A leucine on one helix of the target, a MarR family transcriptional regulator from Imperialibacter, lies among hydrophobic side chains of the starting nanobody (VHH). All structures and binding outcomes here come from computation, not measurement.

Target sequence: MQNKYGFLIEVASRQIKQAFQRKLQQSGTGLTVDQWVVLDKLSGGPKSQVQVVEAVYKDPPTVTRILDLLGRKNLVVRQADPNDRRKFSVGLTPLGQAVIAQLKPVVDEYRNQGWQGLTDEDYMHLHRVMTKIVHNFEMESAATLMNLTAISDEKAA

Starting nanobody: EVQLVESGGGLVQPGGSLTLSCAASGFTVSSYDMAWYRQAPGKKRELVAYIFSGGFIVYMDSVKGRFTISRDNAKNSVYLQMNSLRAEDTAVYYCAKGNDDDFGDDVEDRLYWGQGTLVTVSS

Folding the sequences together gives this model.
Amino acid sequence: MQNKYGFLIEVASRQIKQAFQRKLQQSGTGLTVDQWVVLDKLSGGPKSQVQVVEAVYKDPPTVTRILDLLGRKNLVVRQADPNDRRKFSVGLTPLGQAVIAQLKPVVDEYRNQGWQGLTDEDYMHLHRVMTKIVHNFEMESAATLMNLTAISDEKAA
Amino acid sequence: EVQLVESGGGLVQPGGSLTLSCAASGFTVSSYDMAWYRQAPGKKRELVAYIFSGGFIVYMDSVKGRFTISRDNAKNSVYLQMNSLRAEDTAVYYCAKGNDDDFGDDVEDRLYWGQGTLVTVSS
């Protein structure tokens, strides 16, 4: 069965990103959508650069560039990991924390625009469908983990 | 030559108001991020309020609702209106300009600073 909805997903993703970019531009922060996403992922606490890469689903050179740009805007800072002095973590500065919190009305307006005419049931279906598709392409990793667990049980026998 | 000259500091009683001014020369304030920081004796310099070049404004929780940052592009100046002042607001207040040359890891290395103006809140 051909996946004839792949182009529709691509178009929707582009339209959603462009709309959010316009709202961010109008806010006056100078942030791009990609920069905002990195800030948002850091709002839960400091992360290593590897953890940021994993959280935002972008290639490491792109994340490095984004972190450098956010640093120049005084929104993030690199600092030594208190548990490992050889590692660096990336965290929000006080300004970065305040920007995320105080951009909430802008983000809410964008989300309300995108959700217009949709219901909670539509969200449940969208979430289920998109999660399943992502999982299908990650099946190899899940199967690898299950094999490691099974090896441990066989060794005990 | 970039210069930032703060003024308007002084002694004020708790609950009082004070307006700080930052006169800028050598650049256009609307083209750069501008900020107010403060440093109390024995403490690190801390952000108070920040205005992005595009107009977005951020306040720290400690001053939100009491302080207002603004800029006047015709006078090339930035202001900090401070209301409902408290003893803990006592500090040297610094005007700061954002800088495109970001070679350091510390936030303070990324900003150009004025000389500061002292605000004392005491009965």
């Amino acid at each position: 069965m051909q996946n004839k909805y792949g182009f529709l997903i691509e178009v929707a993703s582009r339209q959603i990103k462009q709309a959010f970019q316009r709202k961010l531009q109008q806010s006056g922060t100078g942030l791009t959508v990609d920069q905002w996403v990195v800030l948002d992922k850091l709002s839960g606490g400091p992360k290593s650069q590897v953890q940021v890469v994993e959280a935002v689903y972008k290639d490491p050179p792109t994340v490095t560039r984004i972190l450098d740009l956010l640093g120049r805007k005084n929104l993030v800072v690199r600092q030594a990991d208190p548990n490992d002095r050889r590692k660096f973590s990336v965290g929000l500065t006080p300004l970065g924390q305040a920007v995320i919190a105080q951009l909430k009305p802008v983000v809410d307006e964008y989300r309300n625009q995108g959700w217009q005419g949709l219901t909670d049931e539509d969200y449940m279906h969208l979430h289920r469908v998109m999660t399943k598709i992502v999982h299908n392409f990650e099946m190899e990793s899940a199967a690898t983990l299950m094999n490691l667990t099974a090896i441990s049980d066989e060794k005990a026998a | 030559e970039v210069q930032l000259v703060e003024s308007g500091g002084g002694l004020v009683q708790p609950g009082g108001s004070l307006t700080l001014s930052c006169a800028a020369s050598g650049f256009t304030v609307s083209s750069y991020d501008m900020a107010w920081y403060r440093q109390a004796p024995g403490k690190k310099r801390e952000l108070v309020a920040y205005i992005f070049s595009g107009g977005f404004i951020v306040y720290m929780d400690s001053v939100k609702g009491r302080f207002t940052i603004s800029r006047d592009n015709a006078k090339n100046s930035v202001y900090l209106q401070m209301n409902s002042l408290r003893a803990e607001d006592t500090a040297v207040y610094y005007c700061a300009k954002g800088n495109d040359d970001d070679f350091g890891d510390d936030v303070e290395d990324r900003l150009y600073w004025g000389q500061g103006t002292l605000v004392t809140v005491s009965s």

Numbering runs sequentially along each chain, not by an antibody scheme. That leucine is the target's L95, touched by the binder's L47, Y50, F52 and V58. Each step makes replacements in the parent, the best design so far.

Step 1. The binder's F56, in CDR2, rests against target S27, G28, T29, Q102 and L103, while F103 in CDR3 has no steady contact. Is predicted binding up, down or flat after F56G and F103D?

Result: Down, and the parent stays. The variant cannot be placed reliably on the target. Losing the ring at 56 is a likely cause, but the two replacements are not separated.

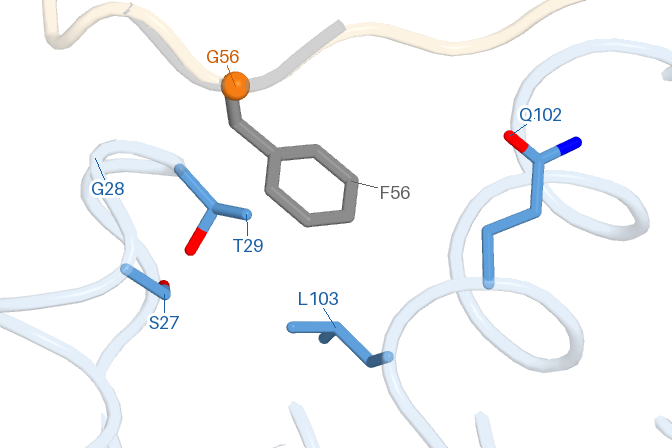
F56G laid onto the parent's pose, with the old side chain gray, the new residue orange, and target S27, G28, T29, Q102 and L103 blue. Throughout, dashed lines are the polar contacts of just the one model drawn; only those that persist from model to model count as bonds in the text.

Step 2. F56G removes the same ring, now alongside N99D at a CDR3 position with no steady contact. Would this variant be preferred over the parent?

Result: No, the parent is predicted to bind better. Again no dependable pose emerges. Both losses share F56G, which points toward the missing ring without proving it responsible.

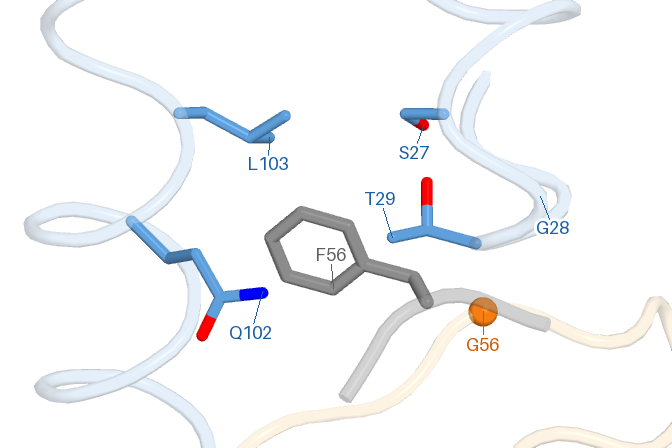
F56G beside target S27, G28, T29, Q102 and L103.

Step 3. The binder's Y59, in CDR2, hydrogen bonds through its backbone to target Q102. Is Y59S a gain, a loss or a wash?

Result: A predicted wash, so Y59 stays. Serine keeps the backbone bond, which probably explains the tolerance. Binder M60 and K64 pick up target A98 and Q102 respectively, while binder F52 loses target L95 and binder R110 loses target N74 and V76.

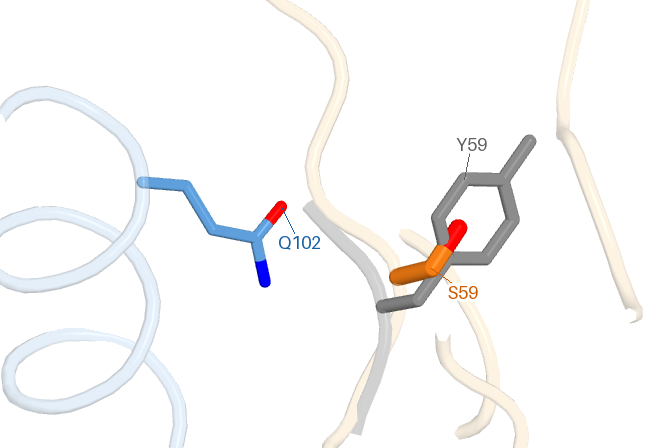
Y59S beside target Q102.

Step 4. The binder's F52, in CDR2, lies against target T29, L95 and V99, and L111 in CDR3 grazes target N74. Gain, loss or no change from F52L with L111N?

Result: A predicted loss, with no reliable placement. Leucine may fill this hydrophobic patch less well than a ring, though L111N could also contribute.

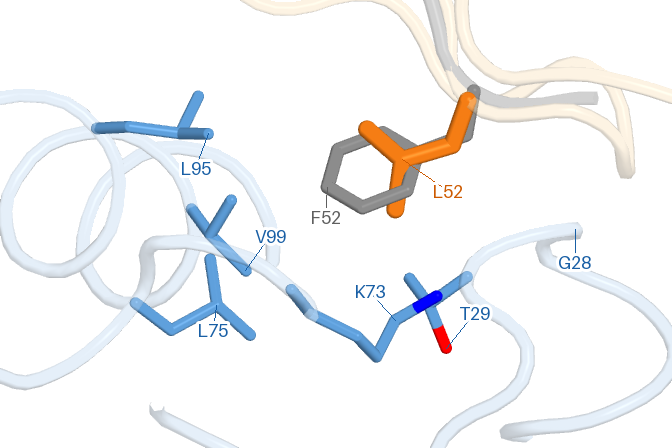
F52L among target G28, T29, K73, L75, L95 and V99.

Step 5. How would L111M alone, at the CDR3 position that grazes target N74, change the binder's engagement?

Result: It leaves predicted engagement about the same and is not kept. Methionine makes no steady contact, and binder R110 loses its bond to the backbone of target V76. Position 111 seems peripheral.

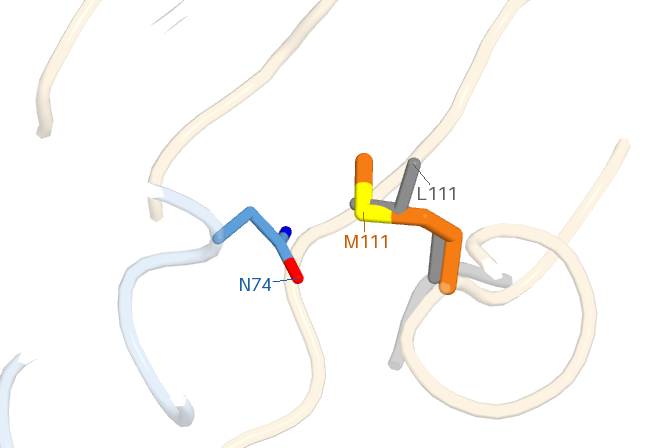
L111M beside target N74.

Step 6. F52V puts a short, branched side chain where the binder's ring meets target T29, L95 and V99. What does it do to the strength of the complex?

Result: It is predicted to weaken it, and the pose becomes uncertain. This time position 52 is isolated. Valine is hydrophobic but probably too small to span the patch.

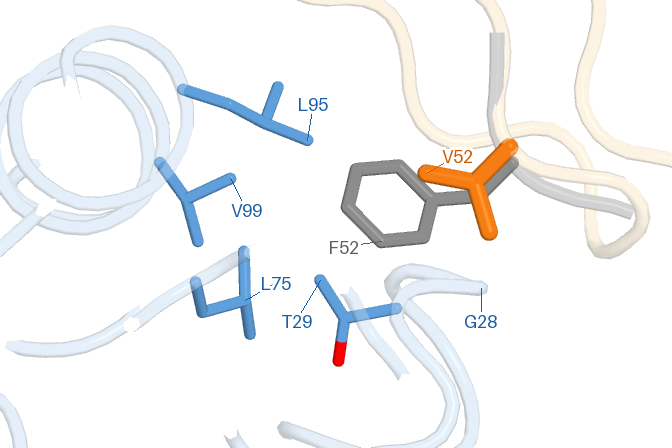
F52V among target G28, T29, L75, L95 and V99.

Step 7. The binder's G98, in CDR3, makes no steady contact with the target. Is predicted binding up, down or flat after G98L?

Result: Up, and this variant becomes the parent. L98 settles against target K73, although binder R110 loses its contacts with target N74 and V76. Leucine plausibly covers the hydrocarbon stem of the lysine, and replacing glycine may also steady the loop.

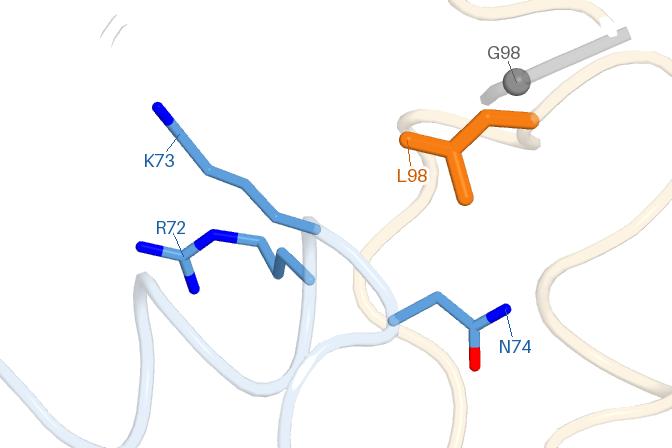
G98L beside target R72, K73 and N74.

Step 8. In CDR2, Y50 touches target L95, and F52 touches target T29, L95 and V99. Would a variant with Y50M and F52I be preferred over the parent?

Result: No, the parent is predicted to bind far better. The variant has no trustworthy pose. Both aromatic rings give way to aliphatic chains, which suggests that hydrophobicity alone is not enough, although the share of each replacement is unknown.

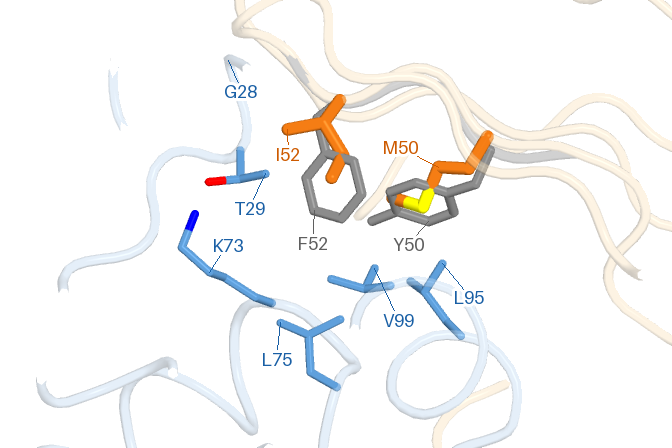
Y50M and F52I among target G28, T29, K73, L75, L95 and V99.

Step 9. F56N puts a small amide in place of the binder's ring against target S27, G28, T29, Q102 and L103. Gain, loss or wash?

Result: A large predicted loss, with no reliable placement. Changing position 56 is enough by itself to do harm. Asparagine, like glycine, presumably lacks the broad nonpolar face that bridges these two stretches of the target.

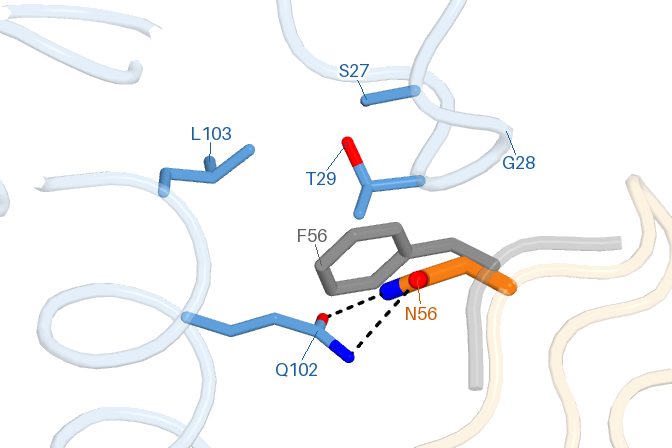
F56N beside target S27, G28, T29, Q102 and L103.

Step 10. The binder's D102, in CDR3, only brushes target R72. Gain, loss or no change from D102G?

Result: A predicted gain, carried forward with G98L. Glycine still only brushes R72, so the local contact does not explain the result. Elsewhere, binder Y37 gains a hydrogen bond to target N74, perhaps because a more flexible, less acidic loop lets the binder settle differently.

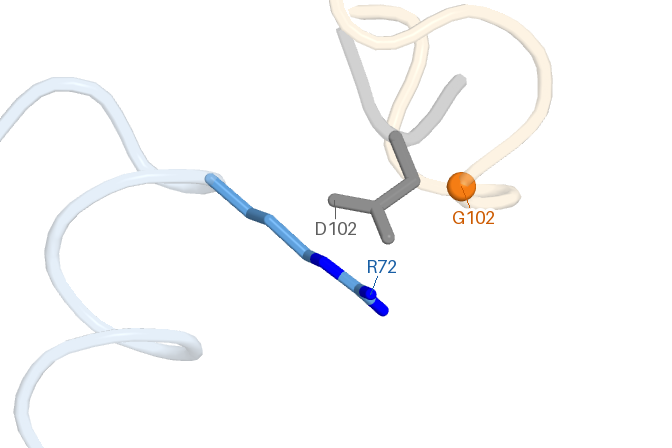
D102G beside target R72.

Step 11. The binder's Y50 leans on target L95. How would Y50L change engagement with the target?

Result: It greatly weakens predicted engagement, so Y50 stays. Leucine still touches L95, and binder F103 reaches target G71, but the bond from binder Y37 to target N74 disappears. The larger tyrosine may support the surrounding interface in a way that merely touching L95 does not.

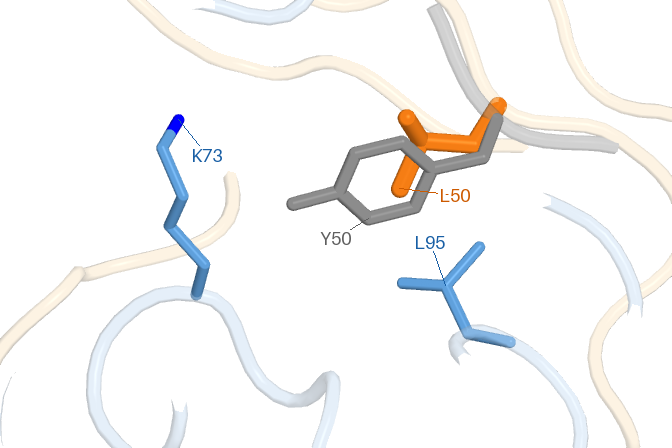
Y50L beside target K73 and L95.

Step 12. In the current parent, F52 contacts target T29 and V99. What does F52W do to the strength of the complex?

Result: It is predicted to weaken it greatly, leaving no dependable pose. Tryptophan is aromatic but probably too bulky. Given the losses in variants carrying leucine, valine and isoleucine, the site appears to favor both the size and the flat shape of phenylalanine.

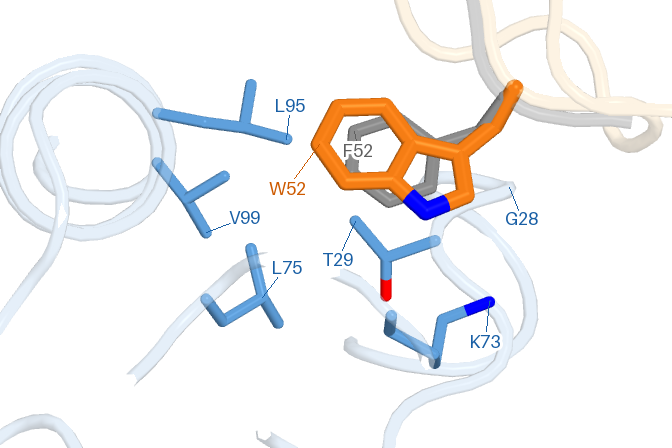
F52W among target G28, T29, K73, L75, L95 and V99.

Step 13. The binder's R110, in CDR3, hydrogen bonds to the backbone of target G71 and lies against target R72. Is predicted binding up, down or flat after R110L?

Result: Up, and R110L joins the parent. Leucine trades those contacts for packing against target N74. Removing a positive charge near the target's R72 and K73 may outweigh the lost hydrogen bond.

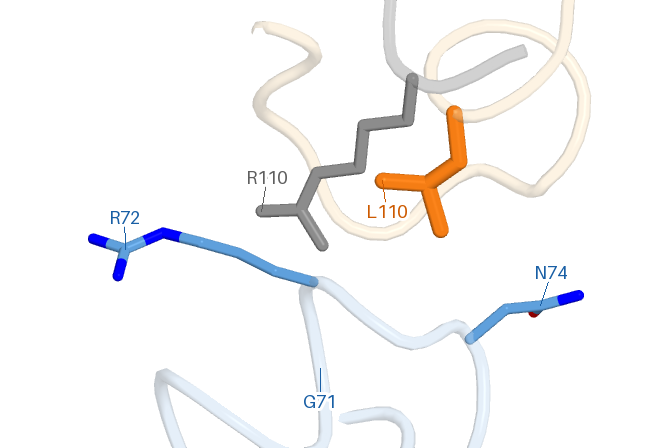
R110L beside target G71, R72 and N74.

Step 14. The binder's Y59 still bonds through its backbone to target Q102. Would the Y59T variant be preferred over the parent?

Result: No, neither is predicted to bind better, and the parent stays. Threonine keeps the bond, and binder M60 gains contact with target A98. Tyrosine, serine and threonine fare alike, as expected for a contact made by the main chain.

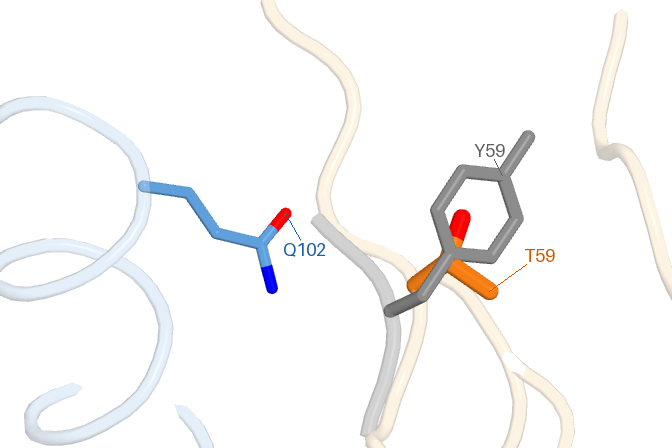
Y59T beside target Q102.

Step 15. In CDR3, F103 skims target R72 and L110 rests on target N74. Are F103I and L110N together a gain, a loss or a wash?

Result: A predicted gain, and both are kept. I103 has no steady contact. N110 hydrogen bonds to the backbone of target G71 and both bonds to and packs against target N74. Binder V107 adds packing and a backbone hydrogen bond to N74, while binder Y37 loses its bond there. A neutral amide plausibly restores polar contacts without arginine's charge, but neither replacement can be credited alone.

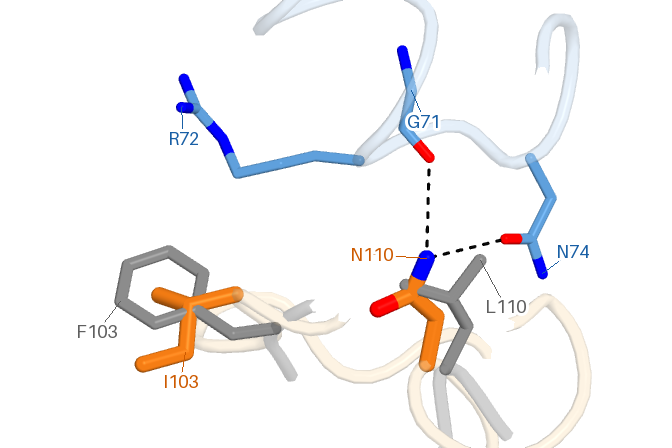
F103I and L110N beside target G71, R72 and N74.

The best design is the one from step 15. It differs from the start by G98L, D102G, F103I and R110N, all in CDR3, and is predicted to bind far better, with a confidently modelled interface.

Final nanobody: EVQLVESGGGLVQPGGSLTLSCAASGFTVSSYDMAWYRQAPGKKRELVAYIFSGGFIVYMDSVKGRFTISRDNAKNSVYLQMNSLRAEDTAVYYCAKLNDDGIGDDVEDNLYWGQGTLVTVSS

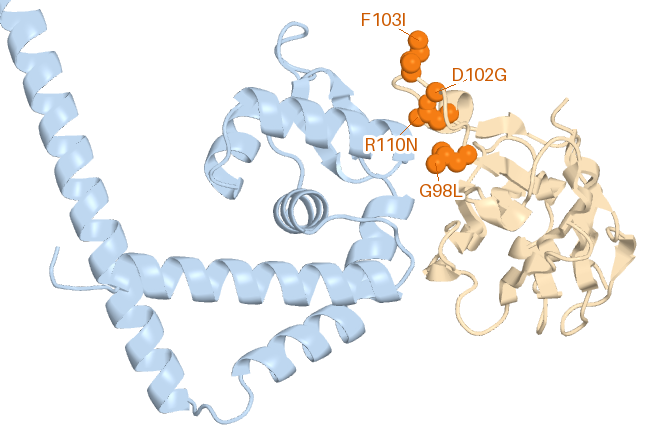
The whole final complex, with the target pale blue, the binder pale orange and side chains that differ from the start as orange spheres.

Against this target, the predictions favor an aromatic core in CDR2: tyrosine at 50 against target L95, phenylalanine at 52 against target T29, L95 and V99, and phenylalanine at 56 across target S27 to T29, Q102 and L103. The binder's L47, V58 and M60 complete this nonpolar face, though none is varied here. Binder position 59 works through its backbone and accepts serine or threonine.

In CDR3, the predictions favor uncharged residues facing the target's G71 to N74: leucine at 98 against K73, glycine at 102, and at 110 leucine or, better still when paired with I103, an asparagine that bonds to G71 and N74. They argue against keeping arginine at binder position 110 or aspartate at 102, swapping the rings at 50 or 52 for aliphatic chains, enlarging 52 to tryptophan, and putting a small residue such as glycine or asparagine at 56.